# Antibody Fv variants against Pyrococcus furiosus PF0239

Target, the UPF0147 protein PF0239: MIVEVVVMTNIEERINQIIQVLREQVVQDTAVPRNIRRAAEQAIEALQNKEKEPAVRAADAIAILEEISEDPNMPLHTRTIIWEVLGALEQIK

Starting antibody Fv: VH: EVQLVQSGAEVKKPGESLKISCKGSGYTFDEYLIGWVRQMPGKGLEWMGIIGLYNSKTRYSPSFQGQVTISADKSITTAYLQWSSLKASDTAMYYCAREDYLGDFDYWGQGTLVTVSS VL: DIVMTQTPLSSPVTLGQPASISCRSSQSLLAFNGYNELSWLQQRPGQPPRLLIYDGTNRASGVPDRFSGSGAGTDFTLKISRVEAEDVGVYYCMQLFNNTDTFGGGTKVEIK

This is the structural model for those sequences.
């Protein structure tokens, strides 16, 4: 209970850091094509769905970002960001 | 409610500078983008450019690159469109619009009429 | 730049009759993740533009169901099933596929 609350708080903090990266470095980057920025926003919405457990939110976001990860129009620096985000999401259990 | 309120109509002479504004309210301003659109009298819509409000990054239509400056001041939730030297051909209605999370412009300002004449 | 070509330039219609507006792009607007990055806007006389249709087919909030969008890739259509007096105005397609948005030239819908 107290341990679970602390663990969930730390997980929520990590999710919020991922959301900030997606928002700042993908959604707000005018050099990124709109379909990729839209996918990042959809992933943020999935991560913010407090009606689901963090692992489920992460899995939903992973599915969205993996779909776009092969887009040849994704800038190289954005591709690196998406890979790092996917790696971070994989760690949320 | 979400609102974009633009500065009032302007009457200017060629060669003068001008900065018009678009103030957003009713939402978290820096989580969105603001685009600018020109409409010359009796003509269609022309996309001028866009600014990301979190990072102030801009992108311009090739037709407007170097012709105008788009900027923002997050502290007063305001985006700007600016000319250093107006031409008579700049006479037009100018709209700002917010880009939503789907990538579409969901809210539009009321427009700012700019008239440039000798 | 992606060129957007709208036809017709003017569409006079009898009240209660359908209107159909075509928009063609110089390249496909189909994104990698399956969205057609095409929107339709309505501009009533003296008013700012209003979003009608996004992603080629989806009605924006508050838009009556007499408006429908169809098409994919390079060819898109806006239909008004039964034109009402309030539908008078200019309709624009807009591509959002690349980072340099472009509009069609507009189609004026008017009552004859």
């Amino acid at each position: 209970m107290i341990v679970e609350v602390v663990v969930m708080t730390n997980i929520e903090e990590r999710i919020n850091q991922i959301i900030q990266v997606l928002r700042e470095q993908v959604v707000q980057d005018t050099a990124v094509p709109r379909n990729i920025r839209r996918a990042a926003e959809q992933a943020i919405e999935a991560l913010q769905n407090k009606e689901k457990e963090p692992a489920v939110r992460a899995a939903d976001a992973i599915a969205i970002l993996e779909e776009i990860s092969e887009d040849p129009n994704m800038p190289l620096h954005t591709r690196t960001i998406i890979w790092e985000v996917l790696g971070a999401l994989e760690q949320i259990k | 409610e979400v609102q974009l309120v633009q500065s009032g109509a302007e009457v200017k002479k060629p060669g003068e500078s001008l900065k018009i504004s678009c103030k957003g309210s009713g939402y978290t301003f820096d989580e969105y983008l603001i685009g600018w659109v020109r409409q010359m009298p009796g003509k269609g819509l022309e996309w001028m450019g866009i600014i990301g409000l979190y990072n102030s990054k801009t992108r311009y239509s090739p037709s407007f690159q170097g012709q105008v400056t788009i900027s923002a001041d997050k502290s007063i939730t305001t985006a700007y469109l600016q000319w250093s030297s107006l031409k008579a051909s700049d006479t037009a209605m100018y709209y700002c619009a917010r880009e939503d999370y789907l990538g579409d412009f969901d809210y539009w300002g009321q427009g700012t009429l700019v008239t440039v004449s000798s | 730049d992606i060129v957007m070509t709208q036809t017709p330039l003017s569409s006079p219609v009898t009240l209660g009759q359908p209107a159909s507006i075509s928009c063609r792009s110089s390249q496909s607007l189909l994104a990698f993740n399956g969205y057609n990055e095409l929107s339709w806007l309505q501009q009533r006389p003296g008013q700012p533009p209003r979003l009608l249709i996004y992603d080629g087919t989806n009605r924006a909030s508050g838009v009556p169901d007499r408006f429908s969008g169809s098409g994919a890739g390079t060819d898109f259509t806006l239909k008004i099933s039964r034109v009402e007096a309030e539908d008078v105005g200019v309709y624009y397609c807009m591509q959002l596929f690349n980072n340099t948005d472009t509009f069609g030239g507009g189609t004026k819908v008017e009552i004859k």

Numbering runs sequentially along each chain. Structures and outcomes alike are computed, not measured in an assay.

The site on the target runs from helical Glu24 and Gln28, through a loop spanning Asp29 to Pro33, into a helix bearing Arg34, Arg37, Arg38 and Glu41. Heavy-chain CDR-H1 and CDR-H2 gather around target Gln28, while heavy-chain Glu99 and light-chain Asp55 and Asp101 form salt bridges with the arginines. CDR-L1 reaches target Asn35 and an acidic patch around Glu70 and Asp71. The starting design is the first lead.

## 1. Heavy-chain 58 and light-chain 32

Isoleucine in place of heavy-chain Thr58, with serine in place of light-chain Phe32, is predicted to disfavor binding. In CDR-L1, the phenylalanine ring lies across target Glu70, Asp71 and Pro72, whereas serine reaches only Asp71, adding a hydrogen bond. Position 58 grazes target Thr30 either way. Backbone hydrogen bonds to target Gln28 also disappear, so the missing ring is only one possible cause. The lead is unchanged.

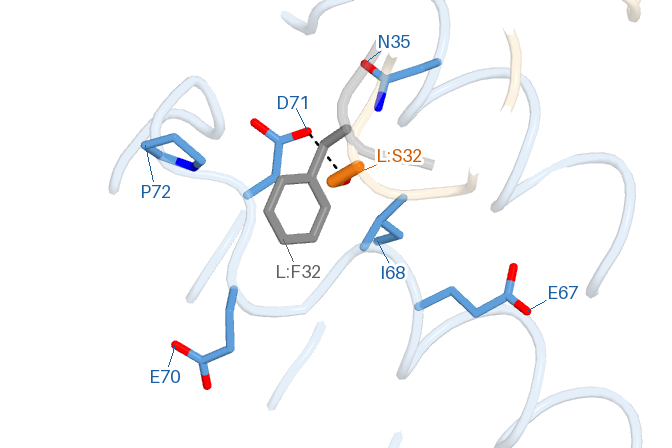
Serine (new, orange) in place of light-chain Phe32 (old, gray), with target residues including Glu70, Asp71 and Pro72 in blue. Dashes in these pictures mark polar contacts in a single prediction; only those that persist from model to model count as bonds in the text.

## 2. Heavy-chain 52 and 54, light-chain 56

With serine in place of heavy-chain Gly52, arginine in place of heavy-chain Tyr54 and alanine in place of light-chain Gly56, the modelled Fv binds about as tightly as the current lead. In CDR-H2, serine adds hydrogen bonds to target Gln28, and arginine adds a salt bridge to target Glu24. The alanine makes no stable contact. Neighboring residues lose contacts with Gln28, perhaps cancelling the gains, and nothing is kept.

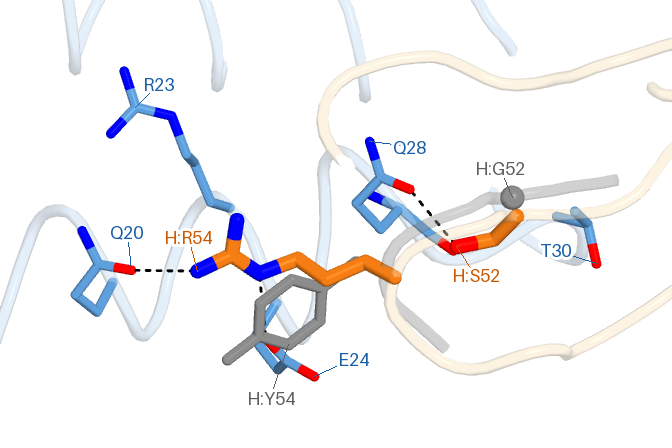
Arginine and serine in place of heavy-chain Tyr54 and Gly52, with target Gln20, Glu24 and Gln28.

## 3. Heavy-chain 31 and 101

Built into the current lead, asparagine in place of heavy-chain Glu31 and histidine in place of heavy-chain Tyr101 preserve predicted binding. Asparagine retains the backbone hydrogen bond to target Gln28 and also meets Arg23. In CDR-H3, histidine gives up tyrosine's contact with target Glu45 but hydrogen-bonds to Glu41, possibly an even trade. The lead stands.

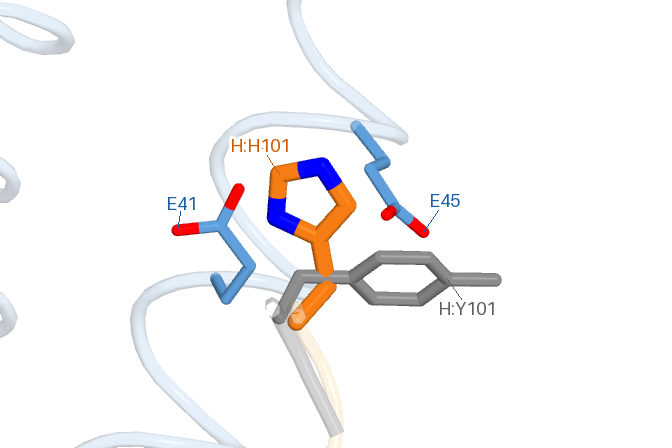
Histidine in place of heavy-chain Tyr101, with target Glu41 and Glu45.

## 4. Heavy-chain 32 and 58

Threonine in place of heavy-chain Tyr32, with valine in place of heavy-chain Thr58, has a neutral influence on computed binding. Position 32 bonds to target Gln28 through its backbone, which may explain why its ring is dispensable. Valine, like the similarly shaped threonine, only brushes target Thr30. Neither substitution is carried forward.

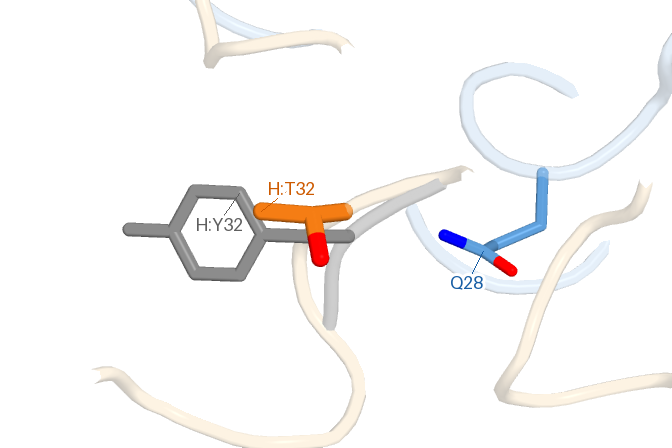
Threonine in place of heavy-chain Tyr32, with target Gln28.

## 5. Heavy-chain 101 and light-chain 32

With asparagine in place of heavy-chain Tyr101 and arginine in place of light-chain Phe32, the candidate is predicted to bind far less tightly. Asparagine hydrogen-bonds to target Glu41 but misses Glu45. Arginine covers the same residues as phenylalanine, yet forms no salt bridge with target Glu70 or Asp71. Adjacent light-chain Asn33 loses a hydrogen bond to target Asn35 and contact with Ile68, suggesting a disturbed CDR-L1. Either substitution could be responsible, and both are dropped.

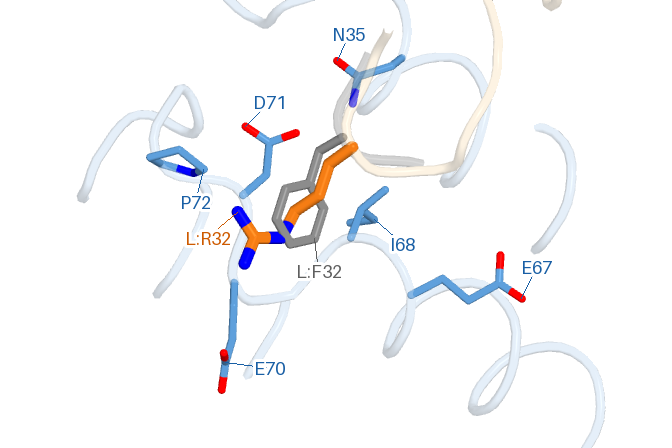
Arginine in place of light-chain Phe32, with target Asn35, Ile68, Glu70 and Asp71.

## 6. Heavy-chain 33 and 101, light-chain 32

Introduced together, aspartate in place of heavy-chain Leu33, asparagine in place of heavy-chain Tyr101 and lysine in place of light-chain Phe32 greatly loosen predicted binding. The complex cannot be modelled reliably, so contacts offer no explanation. Aspartate puts a charge where leucine skirts target Val27 and Thr30, which may be costly. The candidate also repeats the previous pairing of heavy-chain Asn101 with a long, basic residue at light-chain 32. It is set aside.

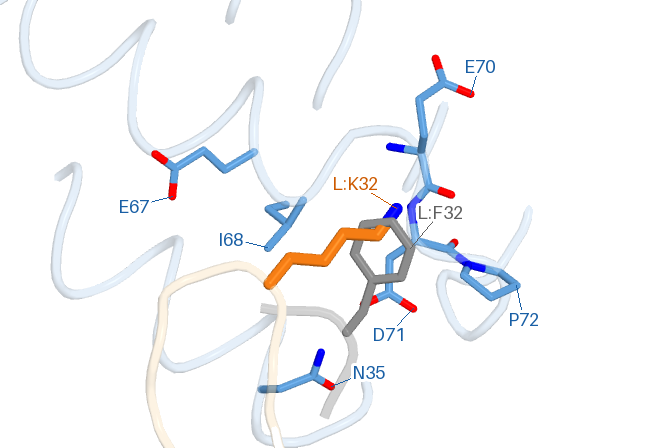
Lysine in place of light-chain Phe32, with target Glu70, Asp71 and Pro72.

## 7. Heavy-chain 57 and 102

Asparagine in place of heavy-chain Lys57, with aspartate in place of heavy-chain Leu102, probably disfavors binding in the prediction. Asparagine exchanges a salt bridge to target Asp29 for hydrogen bonds to Thr30. Aspartate pairs with target Arg38, which leucine hardly reaches. These gains may not repay the lost bridge and the release of target Gln28 by heavy-chain Asn55. The lead remains.

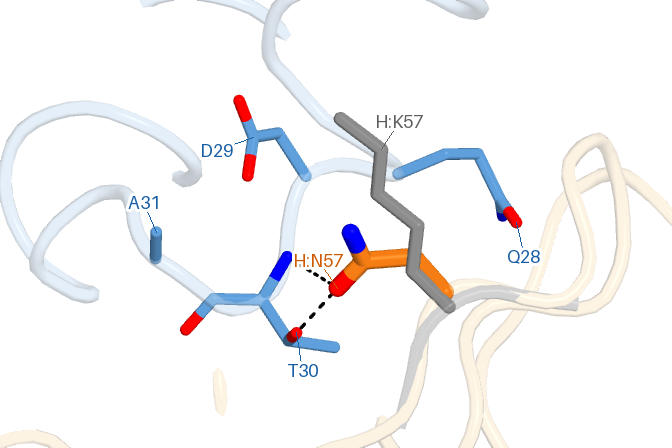
Asparagine in place of heavy-chain Lys57, with target Asp29 and Thr30.

## 8. Heavy-chain 33 and 54

With methionine in place of heavy-chain Leu33 and leucine in place of heavy-chain Tyr54, the modelled Fv binds more tightly. Methionine rests against target Gln28, which the old leucine only approaches, plausibly because an unbranched, flexible chain reaches farther. The new leucine at 54 keeps tyrosine's contacts with target Glu24 and Gln28 and adds Arg23. Such polar residues have carbon stems that can accept nonpolar partners. The individual contributions are unresolved, and the pair becomes the current lead.

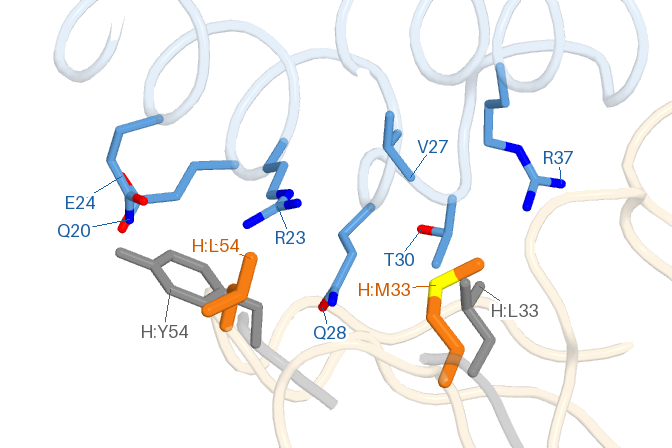
Leucine and methionine in place of heavy-chain Tyr54 and Leu33, with target Arg23, Glu24 and Gln28.

## 9. Heavy-chain 33, light-chain 32 and 37

In the new lead, leucine in place of heavy-chain Met33, tyrosine in place of light-chain Phe32 and leucine in place of light-chain Glu37 leave predicted binding about level. This time heavy-chain Leu33 does reach target Gln28, and tyrosine covers the same patch as phenylalanine. Light-chain Leu37 cannot make glutamate's hydrogen bond to the target Asn35 backbone, a loss apparently tolerated here. None is adopted.

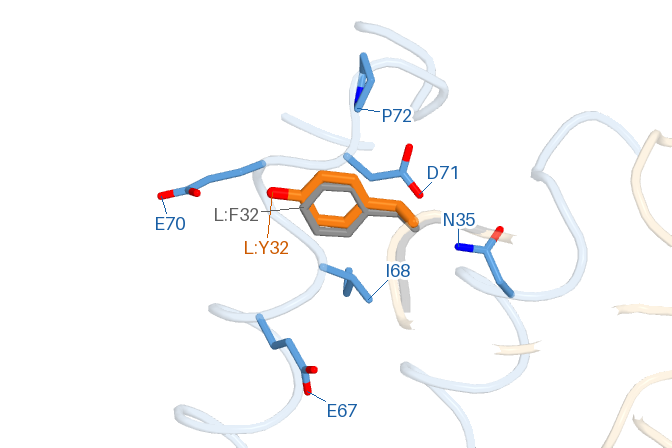
Tyrosine in place of light-chain Phe32, with target Glu70, Asp71 and Pro72.

## 10. Heavy-chain 101 and light-chain 32

Leucine in place of heavy-chain Tyr101, with serine in place of light-chain Phe32, is computed to disfavor binding. Leucine sits against target Glu41 as tyrosine does. Serine hydrogen-bonds to target Asn35 and Asp71 but leaves Glu70 and Pro72 uncovered. Removing both rings may cost too much contact surface in this setting. The current lead holds.

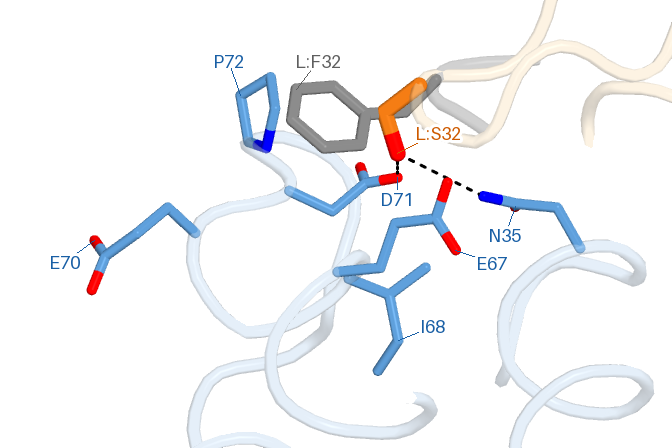
Serine in place of light-chain Phe32, with target Asn35, Glu70, Asp71 and Pro72.

## 11. Heavy-chain 30 and light-chain 32

With threonine in place of heavy-chain Asp30 and serine in place of light-chain Phe32, the candidate is expected to bind about as tightly as the current lead. Threonine keeps the backbone hydrogen bond to target Gln28, and serine again trades ring packing for bonds to target Asn35 and Asp71. Serine thus seems acceptable in some combinations, though this one is not retained.

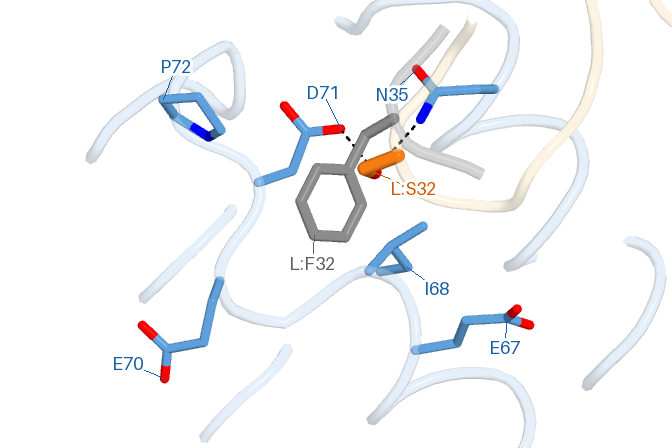
Serine in place of light-chain Phe32, with target Asn35, Glu67 and Asp71.

## 12. Heavy-chain 52, light-chain 32 and 99

Engineered into the current lead, alanine in place of heavy-chain Gly52, serine in place of light-chain Phe32 and leucine in place of light-chain Asn99 slightly tighten predicted binding. In CDR-L3, leucine exchanges a hydrogen bond to the target Ala31 backbone for packing along Ala31, Val32 and Pro33. That nonpolar stretch plausibly suits it, although its effect is not isolated. Alanine, like glycine, makes little contact, and serine repeats its bonds to target Asn35 and Asp71. All three enter the lead.

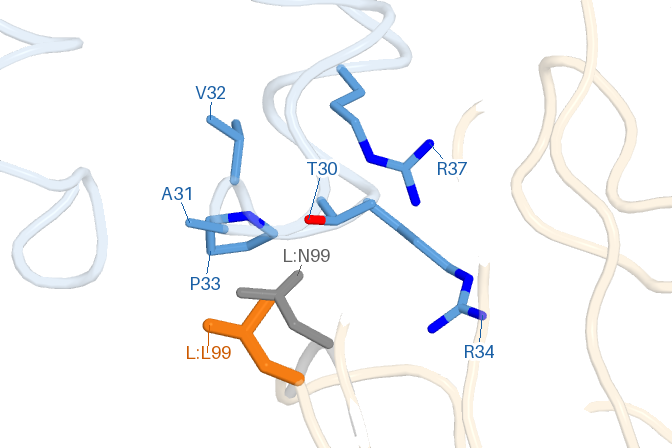
Leucine in place of light-chain Asn99, with target Ala31, Val32 and Pro33.

## 13. Heavy-chain 33 and light-chain 32

Restoring leucine in place of heavy-chain Met33 and phenylalanine in place of light-chain Ser32 has little influence on predicted binding. Leucine largely loses methionine's packing against target Gln28, Thr30 and Arg37. Phenylalanine regains target Glu70 and Pro72 at the expense of serine's hydrogen bonds. The effects may be small or may cancel, and the lead keeps methionine and serine.

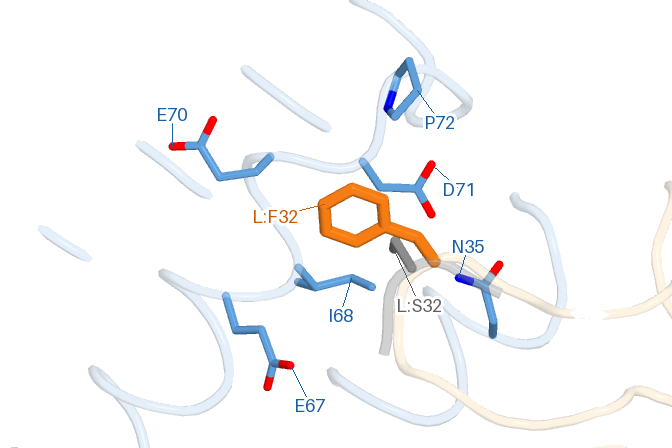
Phenylalanine in place of light-chain Ser32, with target Asn35, Glu70, Asp71 and Pro72.

## 14. Heavy-chain 54 and 101, light-chain 99

With tyrosine in place of heavy-chain Leu54, histidine in place of heavy-chain Tyr101 and tyrosine in place of light-chain Leu99, the modelled Fv binds less tightly. Each keeps the old packing and adds hydrogen bonding: position 54 to target Gln20 and Glu24, 101 to target Glu41, and 99 to the target Asn73 backbone. However, target Arg34 loses its salt bridge with heavy-chain Glu99 and pairs with heavy-chain Asp104. That rearrangement may outweigh the added bonds. The lead is unchanged.

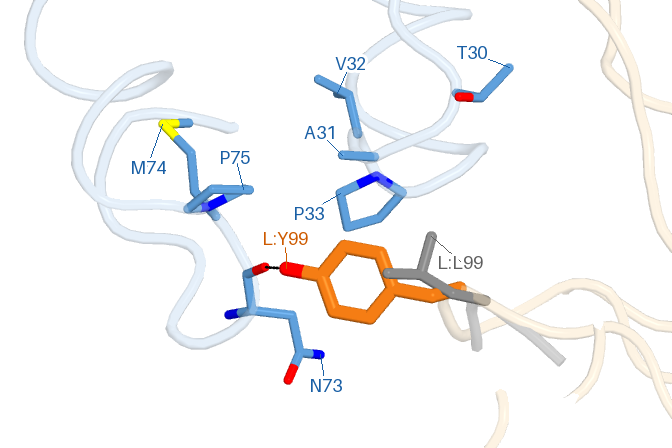
Tyrosine in place of light-chain Leu99, with target Pro33, Asn73 and Pro75.

## 15. Heavy-chain 30 and 101

Added to the current lead, threonine in place of heavy-chain Asp30 and leucine in place of heavy-chain Tyr101 slightly tighten computed binding. Position 30 stays at the fringe of target Gln28, and leucine maintains the packing against target Glu41. These similar contacts do not explain the gain, but they suggest that position 101 needs no ring. Both substitutions are carried forward.

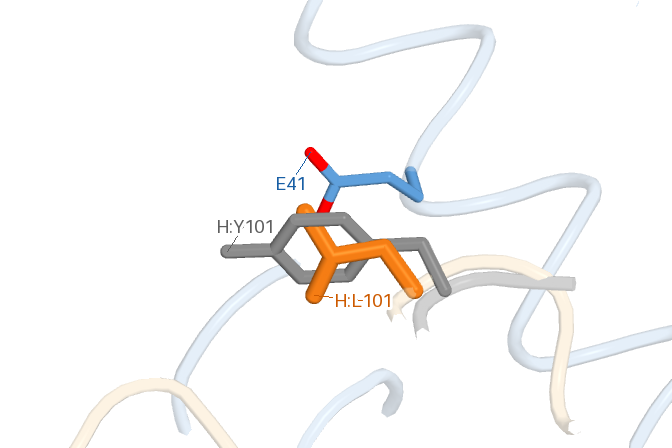
Leucine in place of heavy-chain Tyr101, with target Glu41.

## 16. Heavy-chain 101

Lysine in place of heavy-chain Leu101 is predicted to favor binding slightly. Its carbon chain lies against target Glu41 as leucine does, and its positive charge may complement that acid, although no salt bridge appears. Heavy-chain Leu54 also gains a backbone hydrogen bond to target Gln28. As the only substitution, lysine earns the credit and joins the lead.

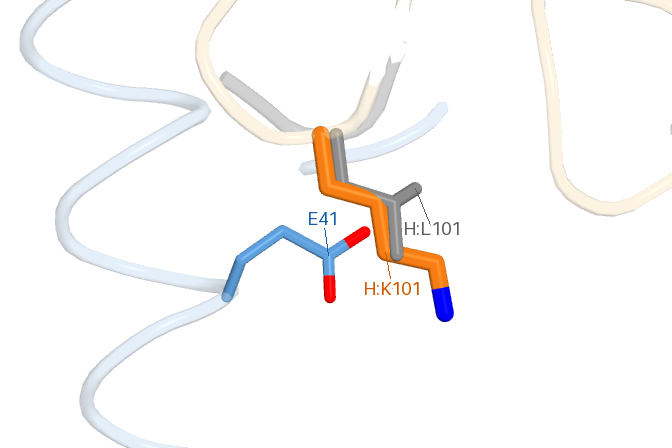
Lysine in place of heavy-chain Leu101, with target Glu41.

## 17. Heavy-chain 31 and 104

With aspartate in place of heavy-chain Glu31 and asparagine in place of heavy-chain Asp104, the candidate is predicted to bind about as tightly. Either acid at 31 only skims the target near Gln28, and neither residue at 104 makes lasting contact, which probably explains the indifference. Neither is kept.

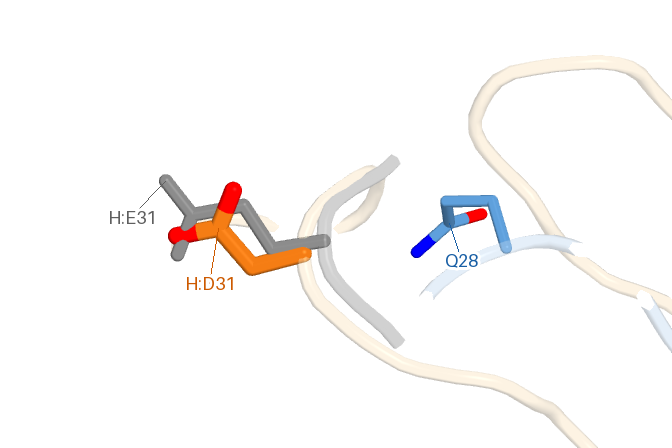
Aspartate in place of heavy-chain Glu31, with target Gln28.

## The resulting design

Candidate 16 is the best overall, with far better predicted binding than the start and a confidently modelled interface. It carries heavy-chain Thr30, Met33, Ala52, Leu54 and Lys101, plus light-chain Ser32 and Leu99.

Final Fv: VH: EVQLVQSGAEVKKPGESLKISCKGSGYTFTEYMIGWVRQMPGKGLEWMGIIALLNSKTRYSPSFQGQVTISADKSITTAYLQWSSLKASDTAMYYCAREDKLGDFDYWGQGTLVTVSS VL: DIVMTQTPLSSPVTLGQPASISCRSSQSLLASNGYNELSWLQQRPGQPPRLLIYDGTNRASGVPDRFSGSGAGTDFTLKISRVEAEDVGVYYCMQLFNLTDTFGGGTKVEIK

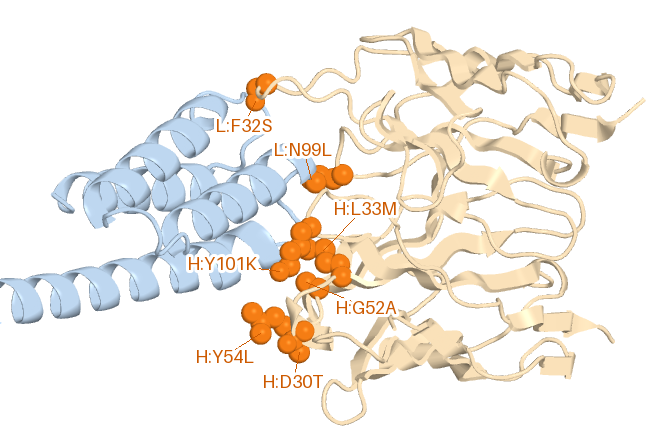
The final complex, with the target pale blue, the binder pale orange and side chains that differ from the start as orange spheres.

## What this target wants from a binder

The favored models meet the target's arginines with acids: heavy-chain Glu99 at Arg34 and Arg37, light-chain Asp101 at Arg34, and light-chain Asp55 at Arg38. Light-chain Asn33 hydrogen-bonds to target Asn35. These positions are never varied, so their importance is inferred from contacts.

Around them, the predictions favor aliphatic packing, with heavy-chain Met33, Ala52 and Leu54 around target Gln28 and light-chain Leu99 along target Ala31 to Pro33, although these gains come in combinations. Heavy-chain 101, facing target Glu41, slightly prefers lysine to leucine. Light-chain 32 accepts an aromatic ring or, in some settings, serine.

The predictions most strongly disfavor candidates pairing a basic residue at light-chain 32 with heavy-chain Asn101, despite the target's nearby acids. They also caution against adding peripheral hydrogen bonds when an existing salt bridge is displaced along the way.